User: The target is an archaeal HEAT repeat domain-containing protein.

Target sequence: MDSSTQKIDFNNAIKNLFHGELMERVAAAKQLGALKDGRATNLLIKALKSENDGIVVNRIIEALGDIKNAKATIPITEFLKIETQKPEEEQDKARIFLIIESLMKIGDKRALAHLGILLNSCHSDIQKLTEEAFECIDPNWKDNIKNVV

Starting minibinder sequence: SEAELERVLRALVEVEAEFYFGRLGGWVAREARETGEIDLREVAREMRALLPAIARRIERELRRRYPDAGPLIHRVVQEVLRESYRAFAASIR

Predicted complex (target, then binder):
């Protein structure tokens, strides 16, 4: 891989992520996730905190999951909190799936404290995906939950 | 121009359709294949039932960005979701 070309691609994507039009910001987040370059993590987290368009937010969360840097764990869980604080009929199930899948890809045990509320979701698919995430991140999760008294 | 706006809107709606079908449709299809207990026609029916809520969410996001383009947004969303649903239904056969 030509490092000069990859550096130019990375720099252009960062510029577009912060300064592009809506579709350019979407494409930038996708490109940064595809590069799987851990250098993007702090900048994607910064963009996640300042982005107001849900279309871009979803792509940033997906990119952070693909990069798999544990620094993204807590920032991503903040979006889970926003969704779960809504009445259940107003929650965006697709975003909840994205968040669970991204946290599972990252594999950081700190996510489990924030995912716990979803173990009791009235949606069986969310409940099952959440159990899968617990198994993936901490295979002993059932013992750990039973021992919390 | 109006034609340029329609192209941008279509690209954005296609991104969102891919997101919703990838997350929700993929899960439903995986469940059907793994259990063998779910009728594929029921899988398609479940996804079709979600389309109105998906359409409302996509339209709400885009109307915030393009507040004067409501009728165009609605038309593009309906077209793209119909196309996405047909592709999804074909993929689970």
């Amino acid at each position: 891989m030509d490092s000069s070309t990859q550096k130019i691609d990375f720099n252009n994507a960062i510029k577009n992520l912060f300064h592009g039009e809506l579709m350019e910001r979407v494409a930038a987040a996708k490109q940064l996730g595809a590069l799987k370059d851990g250098r993007a993590t702090n900048l994607l987290i910064k963009a996640l905190k300042s982005e107001n368009d849900g279309i871009v937010v979803n792509r940033i969360i997906e990119a952070l999951g693909d990069i798999k840097n544990a620094k993204a764990t807590i920032p991503i869980t903040e979006f889970l909190k926003i969704e779960t604080q809504k009445p259940e009929e107003e929650q965006d199930k697709a975003r909840i799936f994205l968040i669970i899948e991204s946290l599972m890809k990252i594999g950081d045990k700190r996510a489990l404290a924030h995912l716990g509320i979803l173990l009791n979701s009235c949606h069986s698919d969310i409940q099952k995906l959440t159990e899968e995430a617990f198994e993936c991140i901490d295979p002993n999760w059932k013992d750990n939950i039973k021992n919390v008294v | 121009s109006e034609a340029e706006l329609e192209r941008v809107l279509r690209a954005l709606v296609e991104v969102e359709a891919e997101f919703y079908f990838g997350r929700l449709g993929g899960w439903v299809a995986r469940e059907a294949r793994e259990t063998g207990e779910i009728d594929l026609r029921e899988v398609a029916r479940e996804m079709r039932a979600l389309l109105p809520a998906i359409a409302r969410r996509i339209e709400r996001e885009l109307r915030r960005r393009y507040p004067d383009a409501g009728p165009l947004i609605h038309r593009v969303v309906q077209e793209v979701l119909r196309e996405s649903y047909r592709a999804f239904a074909a993929s689970i056969r």

Model: All structures here are modelled, and each effect on binding comes from a calculation rather than an experiment.

User: What does F19S+Y20F+L62S do to the binder? F19 rests against the target's N58, A94 and L98, Y20 hydrogen-bonds to its D92 and touches A94, and L62 meets its I55.

Model: Predicted binding is much weaker, so the starting design stays. The binder shifts: S19 hydrogen-bonds to the target's R59 and E62, F20 lies against A94 and F97, and S62 makes no lasting contact. The new polar contacts probably cannot repay the lost nonpolar surface and the bond to D92.

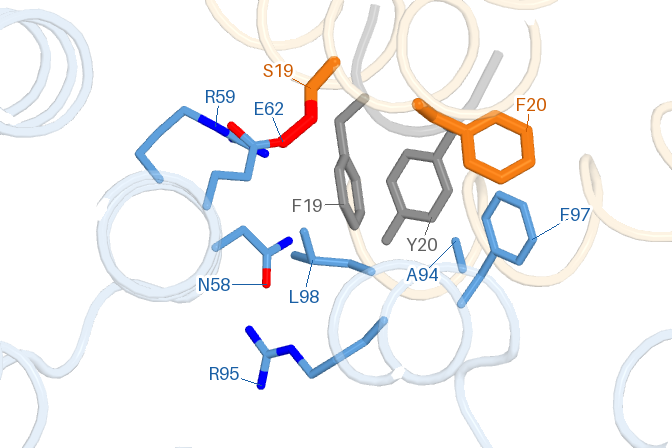
F19S+Y20F near the target's N58, R59, E62, A94, F97 and L98, with old side chains gray, new ones orange and target residues blue. Each close-up shows one of several predicted models, with close polar atoms joined by dashes; the text follows the consensus of the predictions, so the two can differ.

User: What about L12Q+L24K+E31N? L12 touches the target's L22 and M23, L24 its K93, A94 and F97, and E31 forms a salt bridge with its K128.

Model: This is a large predicted loss, and the mutant has no reliable placement on the target. Polar side chains may suit the two leucine sites poorly, and the salt bridge is no longer possible, but these effects cannot be separated.

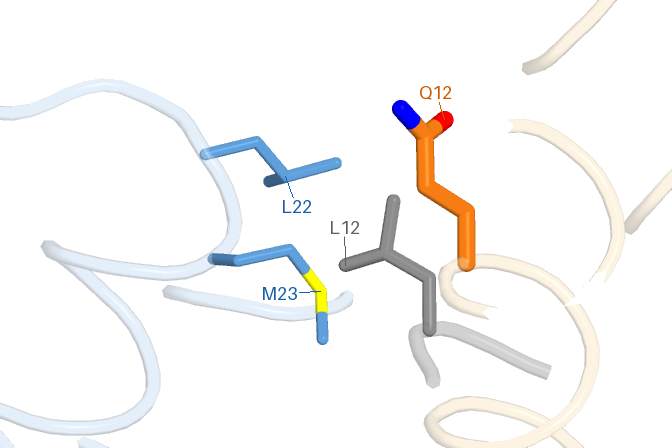
L12Q beside the target's L22 and M23.

User: And E31R+E61K+Y66I? E31 pairs with the target's K128, E61 hydrogen-bonds to the backbone of its G54 near D53, and Y66 grazes its L22.

Model: It comes out far behind in the prediction, again without a trustworthy pose. Arginine could repel the target's K128, and lysine cannot accept a hydrogen bond as glutamate does. Either might contribute.

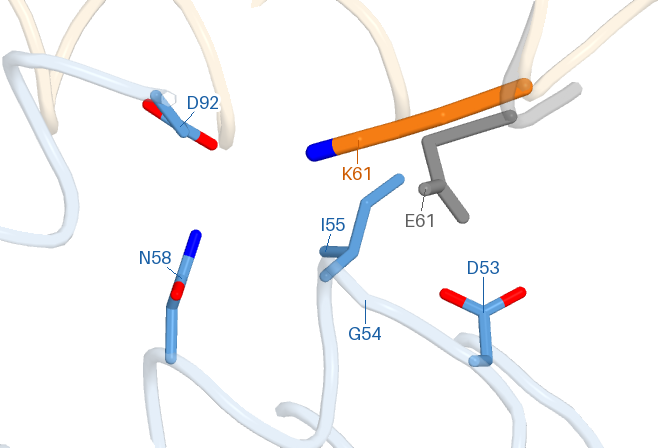
E61K with the target's D53, G54 and I55.

User: What happens with Y20G alone? The tyrosine contacts the target's D92 and A94, with a hydrogen bond to D92.

Model: Predicted binding falls sharply, and the model cannot settle on a complex. Glycine removes both ring and hydroxyl, and it tends to destabilize helices. The site looks important, though lost contacts and a looser helix are both possible causes.

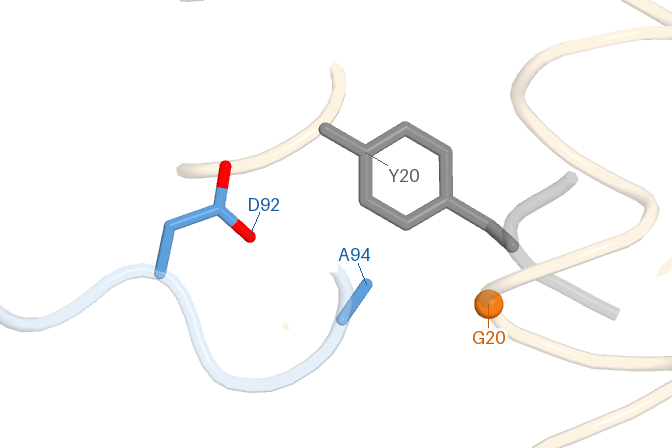
Y20G next to the target's D92 and A94.

User: How does V15D+E16Y+E31W fare? V15 touches the target's M23 and V26, and its backbone hydrogen-bonds to R59. E16 lies against the target's I55, and E31 pairs with its K128.

Model: Predicted binding is stronger, making this the best design so far. D15 forms salt bridges with the target's K30 and R59, keeps the backbone bond and touches I55. Y16 also meets I55, while W31 lies against D125 and K128. An acid facing basic residues and added aromatic surface are both plausible sources of the gain.

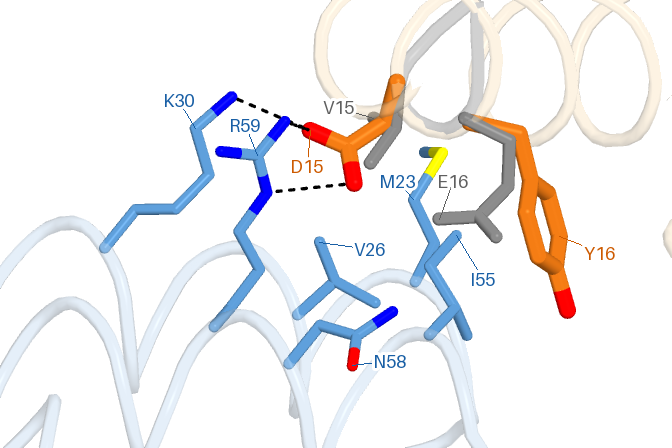
V15D+E16Y among the target's M23, V26, K30, I55, N58 and R59.

User: On that design, what does E61K do by itself? E61 still hydrogen-bonds to the backbone of the target's G54.

Model: The mutant comes out behind in the prediction. K61 finds no stable partner, and the binder's D15 loses its backbone bond to the target's R59. Lysine might seem suited to the nearby target residue D53, but the glutamate's hydrogen bond appears more useful.

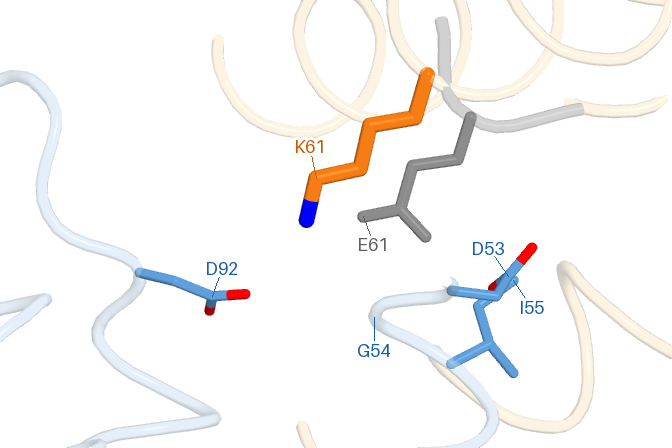
E61K near the target's D53, G54, I55 and D92.

User: Next is L12F+L24F+R57Q. L12 sits against the target's L22 and M23, L24 against its K93, A94 and F97, and R57 now forms a salt bridge with its D92.

Model: The predicted loss is large. Both phenylalanines keep the leucines' partners, and F12 also reaches the target's I55. However, Q57 loses hold of the target, and the binder's Y20 no longer hydrogen-bonds to D92. Disruption around that aspartate is a likely cause, although the bulkier rings may also matter.

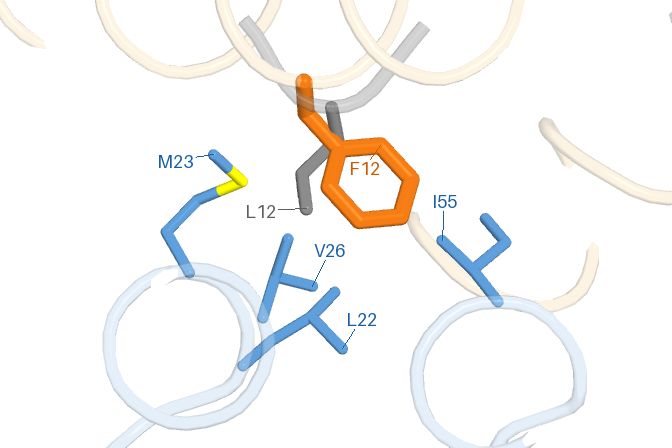
L12F with the target's L22, M23, V26 and I55.

User: What about V28D? In the best design so far, V28 touches the target's F97 and D125.

Model: It brings a predicted gain and is carried forward. D28 stays against the target's D125 and gives up F97. Neighboring acids would ordinarily repel, so the contacts do not explain this result.

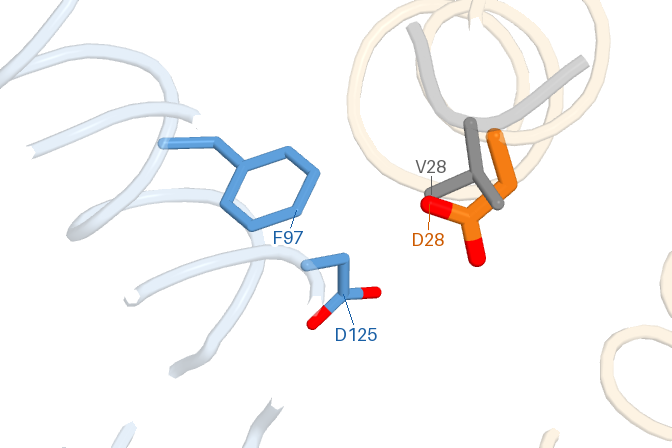
V28D beside the target's F97 and D125.

User: And D15T+L24Y+D28I? D15 pairs with the target's K30 and R59, L24 touches its K93 and A94, and D28 adjoins its D125.

Model: Predicted binding is about the same, and the best design so far is unchanged. T15 touches the target's I55 but has no salt bridges, Y24 lies against K93 and F97 and hydrogen-bonds to D125, and I28 still meets D125. Better contacts at position 24 may offset losses from replacing the aspartates.

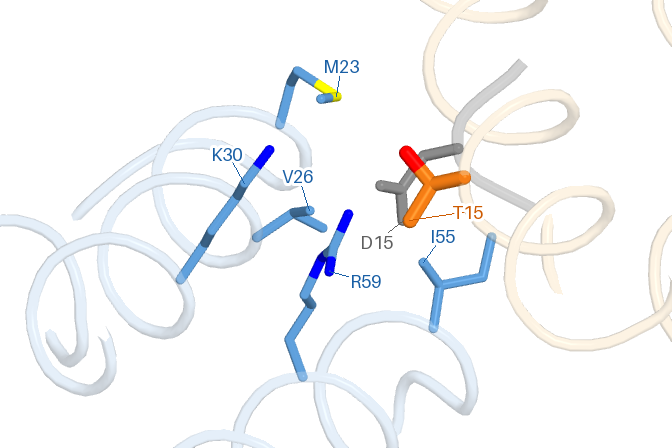
D15T among the target's M23, V26, K30, I55 and R59.

User: What does A11M+L12K+R23Y do? A11 only brushes the target's M23, and L12 touches its L22 and M23. R23 forms salt bridges with its E62 and E101 and lies along A94 and L98.

Model: The prediction puts this mutant far behind, with no dependable binding arrangement. Tyrosine cannot replace arginine's charge, and lysine brings a charge to a nonpolar patch. Both are reasonable suspects.

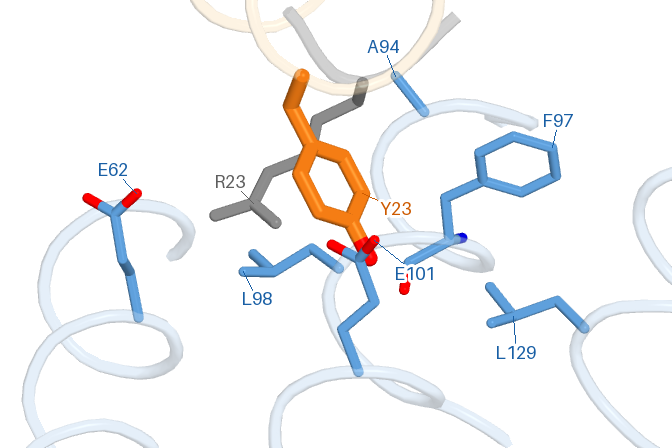
R23Y, with the mutant overlaid on the earlier design's pose, near the target's E62, A94, F97, L98 and E101.

User: How about L24W+A44E+R65S? L24 contacts the target's K93 and A94, A44 has no regular partner, and R65 sits near the target's similarly charged R25.

Model: This mutant comes out ahead in the prediction and becomes the best design so far. W24 keeps the leucine's partners, reaches the target's F97 and hydrogen-bonds to D125. S65 touches the target's L22, while E44 stays clear of the interface. The broad indole ring with its NH donor may help, as may relief of the repulsion with R25, but neither is tested alone.

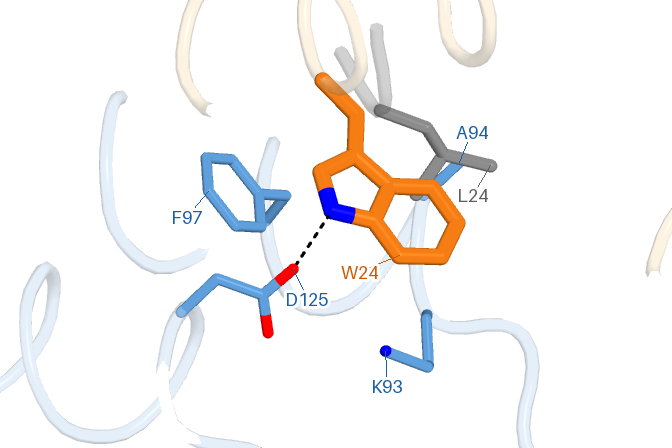
L24W with the target's K93, A94, F97 and D125.

User: What does F19M do there? F19 now rests against the target's N58, R59 and L98.

Model: Predicted binding is weaker. M19 meets the same target residues, though the binder's I58 loses touch with the target's I55. A flat, rigid ring probably fills this site better than a flexible chain does.

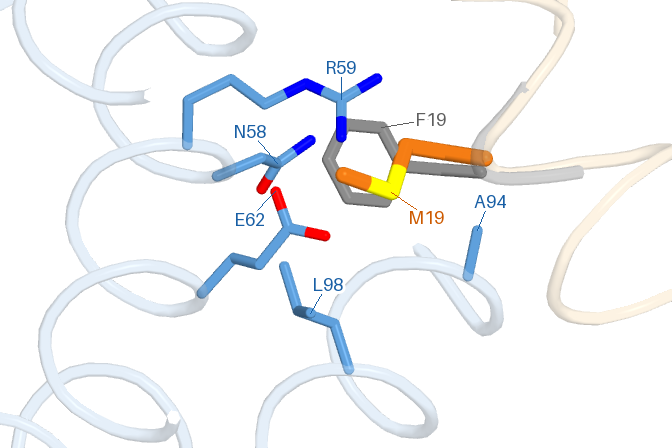
F19M near the target's N58, R59, E62, A94 and L98.

User: And D15E+W24H+Y66L? D15 pairs with the target's K30 and R59. W24 covers its K93, A94 and F97 and bonds to D125, while Y66 skims its L22.

Model: The result is a large predicted loss. E15 keeps the salt bridges, and H24 keeps the bond to the target's D125 but leaves A94. L66 has no consistent contact, and the binder's R57 loses its bond to the backbone of the target's Q91. Preserving polar pairings seems insufficient, perhaps because the smaller ring or longer acid fits less well.

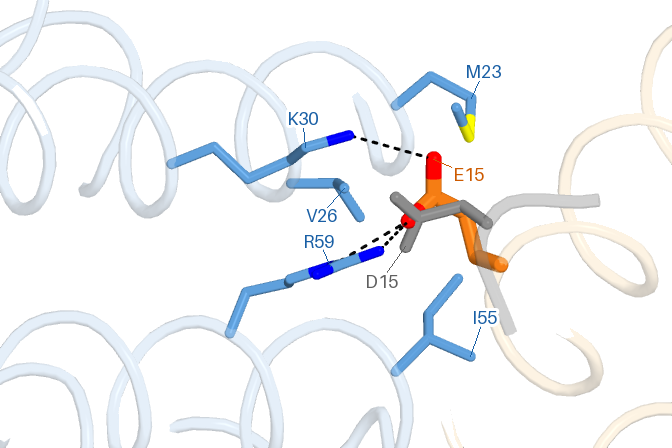
D15E among the target's M23, V26, K30, I55 and R59.

User: What about D15Q+W24V+R64H? D15 and W24 have the contacts just described, and R64 lightly touches the target's N52.

Model: Binding is predicted to be much weaker, and the binder moves on the target. Q15 touches the target's M23 and V26 and hydrogen-bonds to R59, without salt bridges. V24 meets A94 and F97 but loses K93 and D125, and H64 is unengaged. The binder's Y20 also loses its bond to the target's D92. Removing charge and ring surface together probably unsettles the pose.

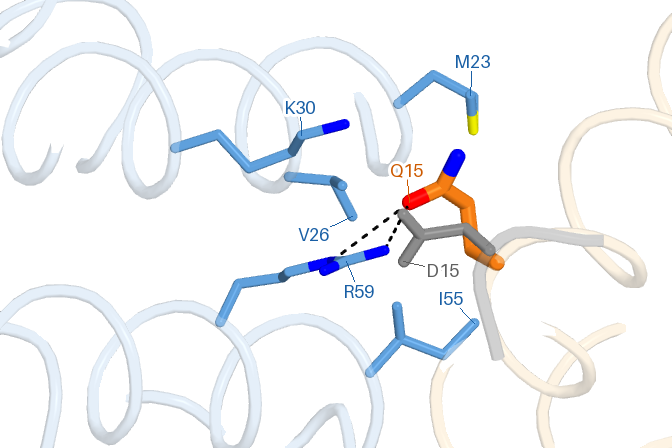
D15Q with the target's M23, V26, K30, I55 and R59.

User: What does R23E do? R23 forms salt bridges with the target's E62 and E101, while also lying near its basic R59 and K105.

Model: It comes out behind in the prediction. E23 loses the salt bridges and sits near the target's E62, charge against like charge. The acidic partners apparently matter more here than the basic neighbors.

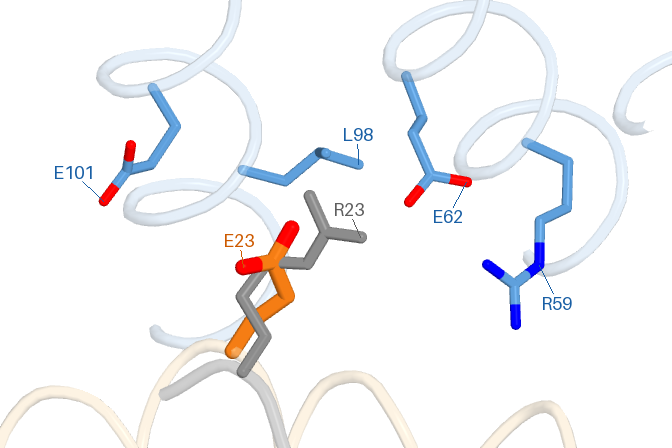
R23E near the target's R59, E62, L98 and E101.

User: Which design is best overall?

Model: The one carrying V15D+E16Y+L24W+V28D+E31W+A44E+R65S. Its predicted binding is much stronger than the starting design's, and its interface is modelled with confidence.

Final sequence: SEAELERVLRALVEDYAEFYFGRWGGWDARWARETGEIDLREVEREMRALLPAIARRIERELRRSYPDAGPLIHRVVQEVLRESYRAFAASIR

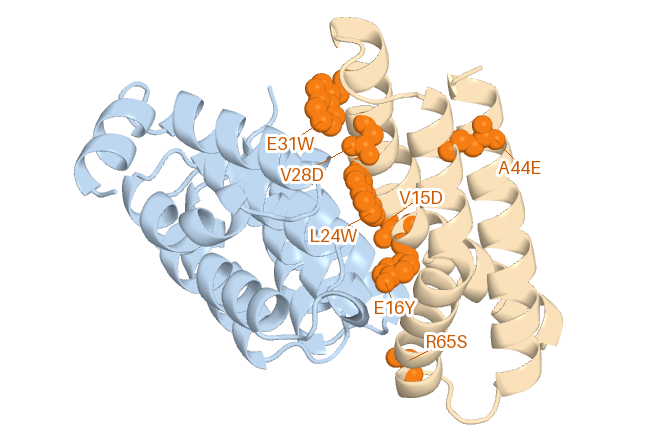
The whole final complex, with the target pale blue, the binder pale orange and side chains that differ from the start as orange spheres.

User: What does this target want from a binder?

Model: The predictions favor aromatic side chains along the binder's first helix, with well-placed charges among them. Single mutations support F19 against the target's N58, R59 and L98, Y20 at its D92 and A94, and R23 between its E62 and E101. They also support E61, on the second helix, at the target's G54 backbone, and D28 over valine, for unclear reasons.

Combined mutations give less certain support to aspartate at 15, facing the target's K30 and R59, and to a large ring with a hydrogen-bond donor at 24, spanning its F97 and D125. The same goes for W31 by the target's K128, L12 at its L22 and M23, and R57 by its D92. W27 lies against the target's F97, D125, K128 and L129 but is never varied.

The predictions disfavor reversing the charge at 23 or 61, giving up the ring at 19 or 20, and mutants that include a polar residue at 12 or a small one at 24. Keeping the same contact partners does not ensure the same predicted binding, so shape appears to matter alongside charge.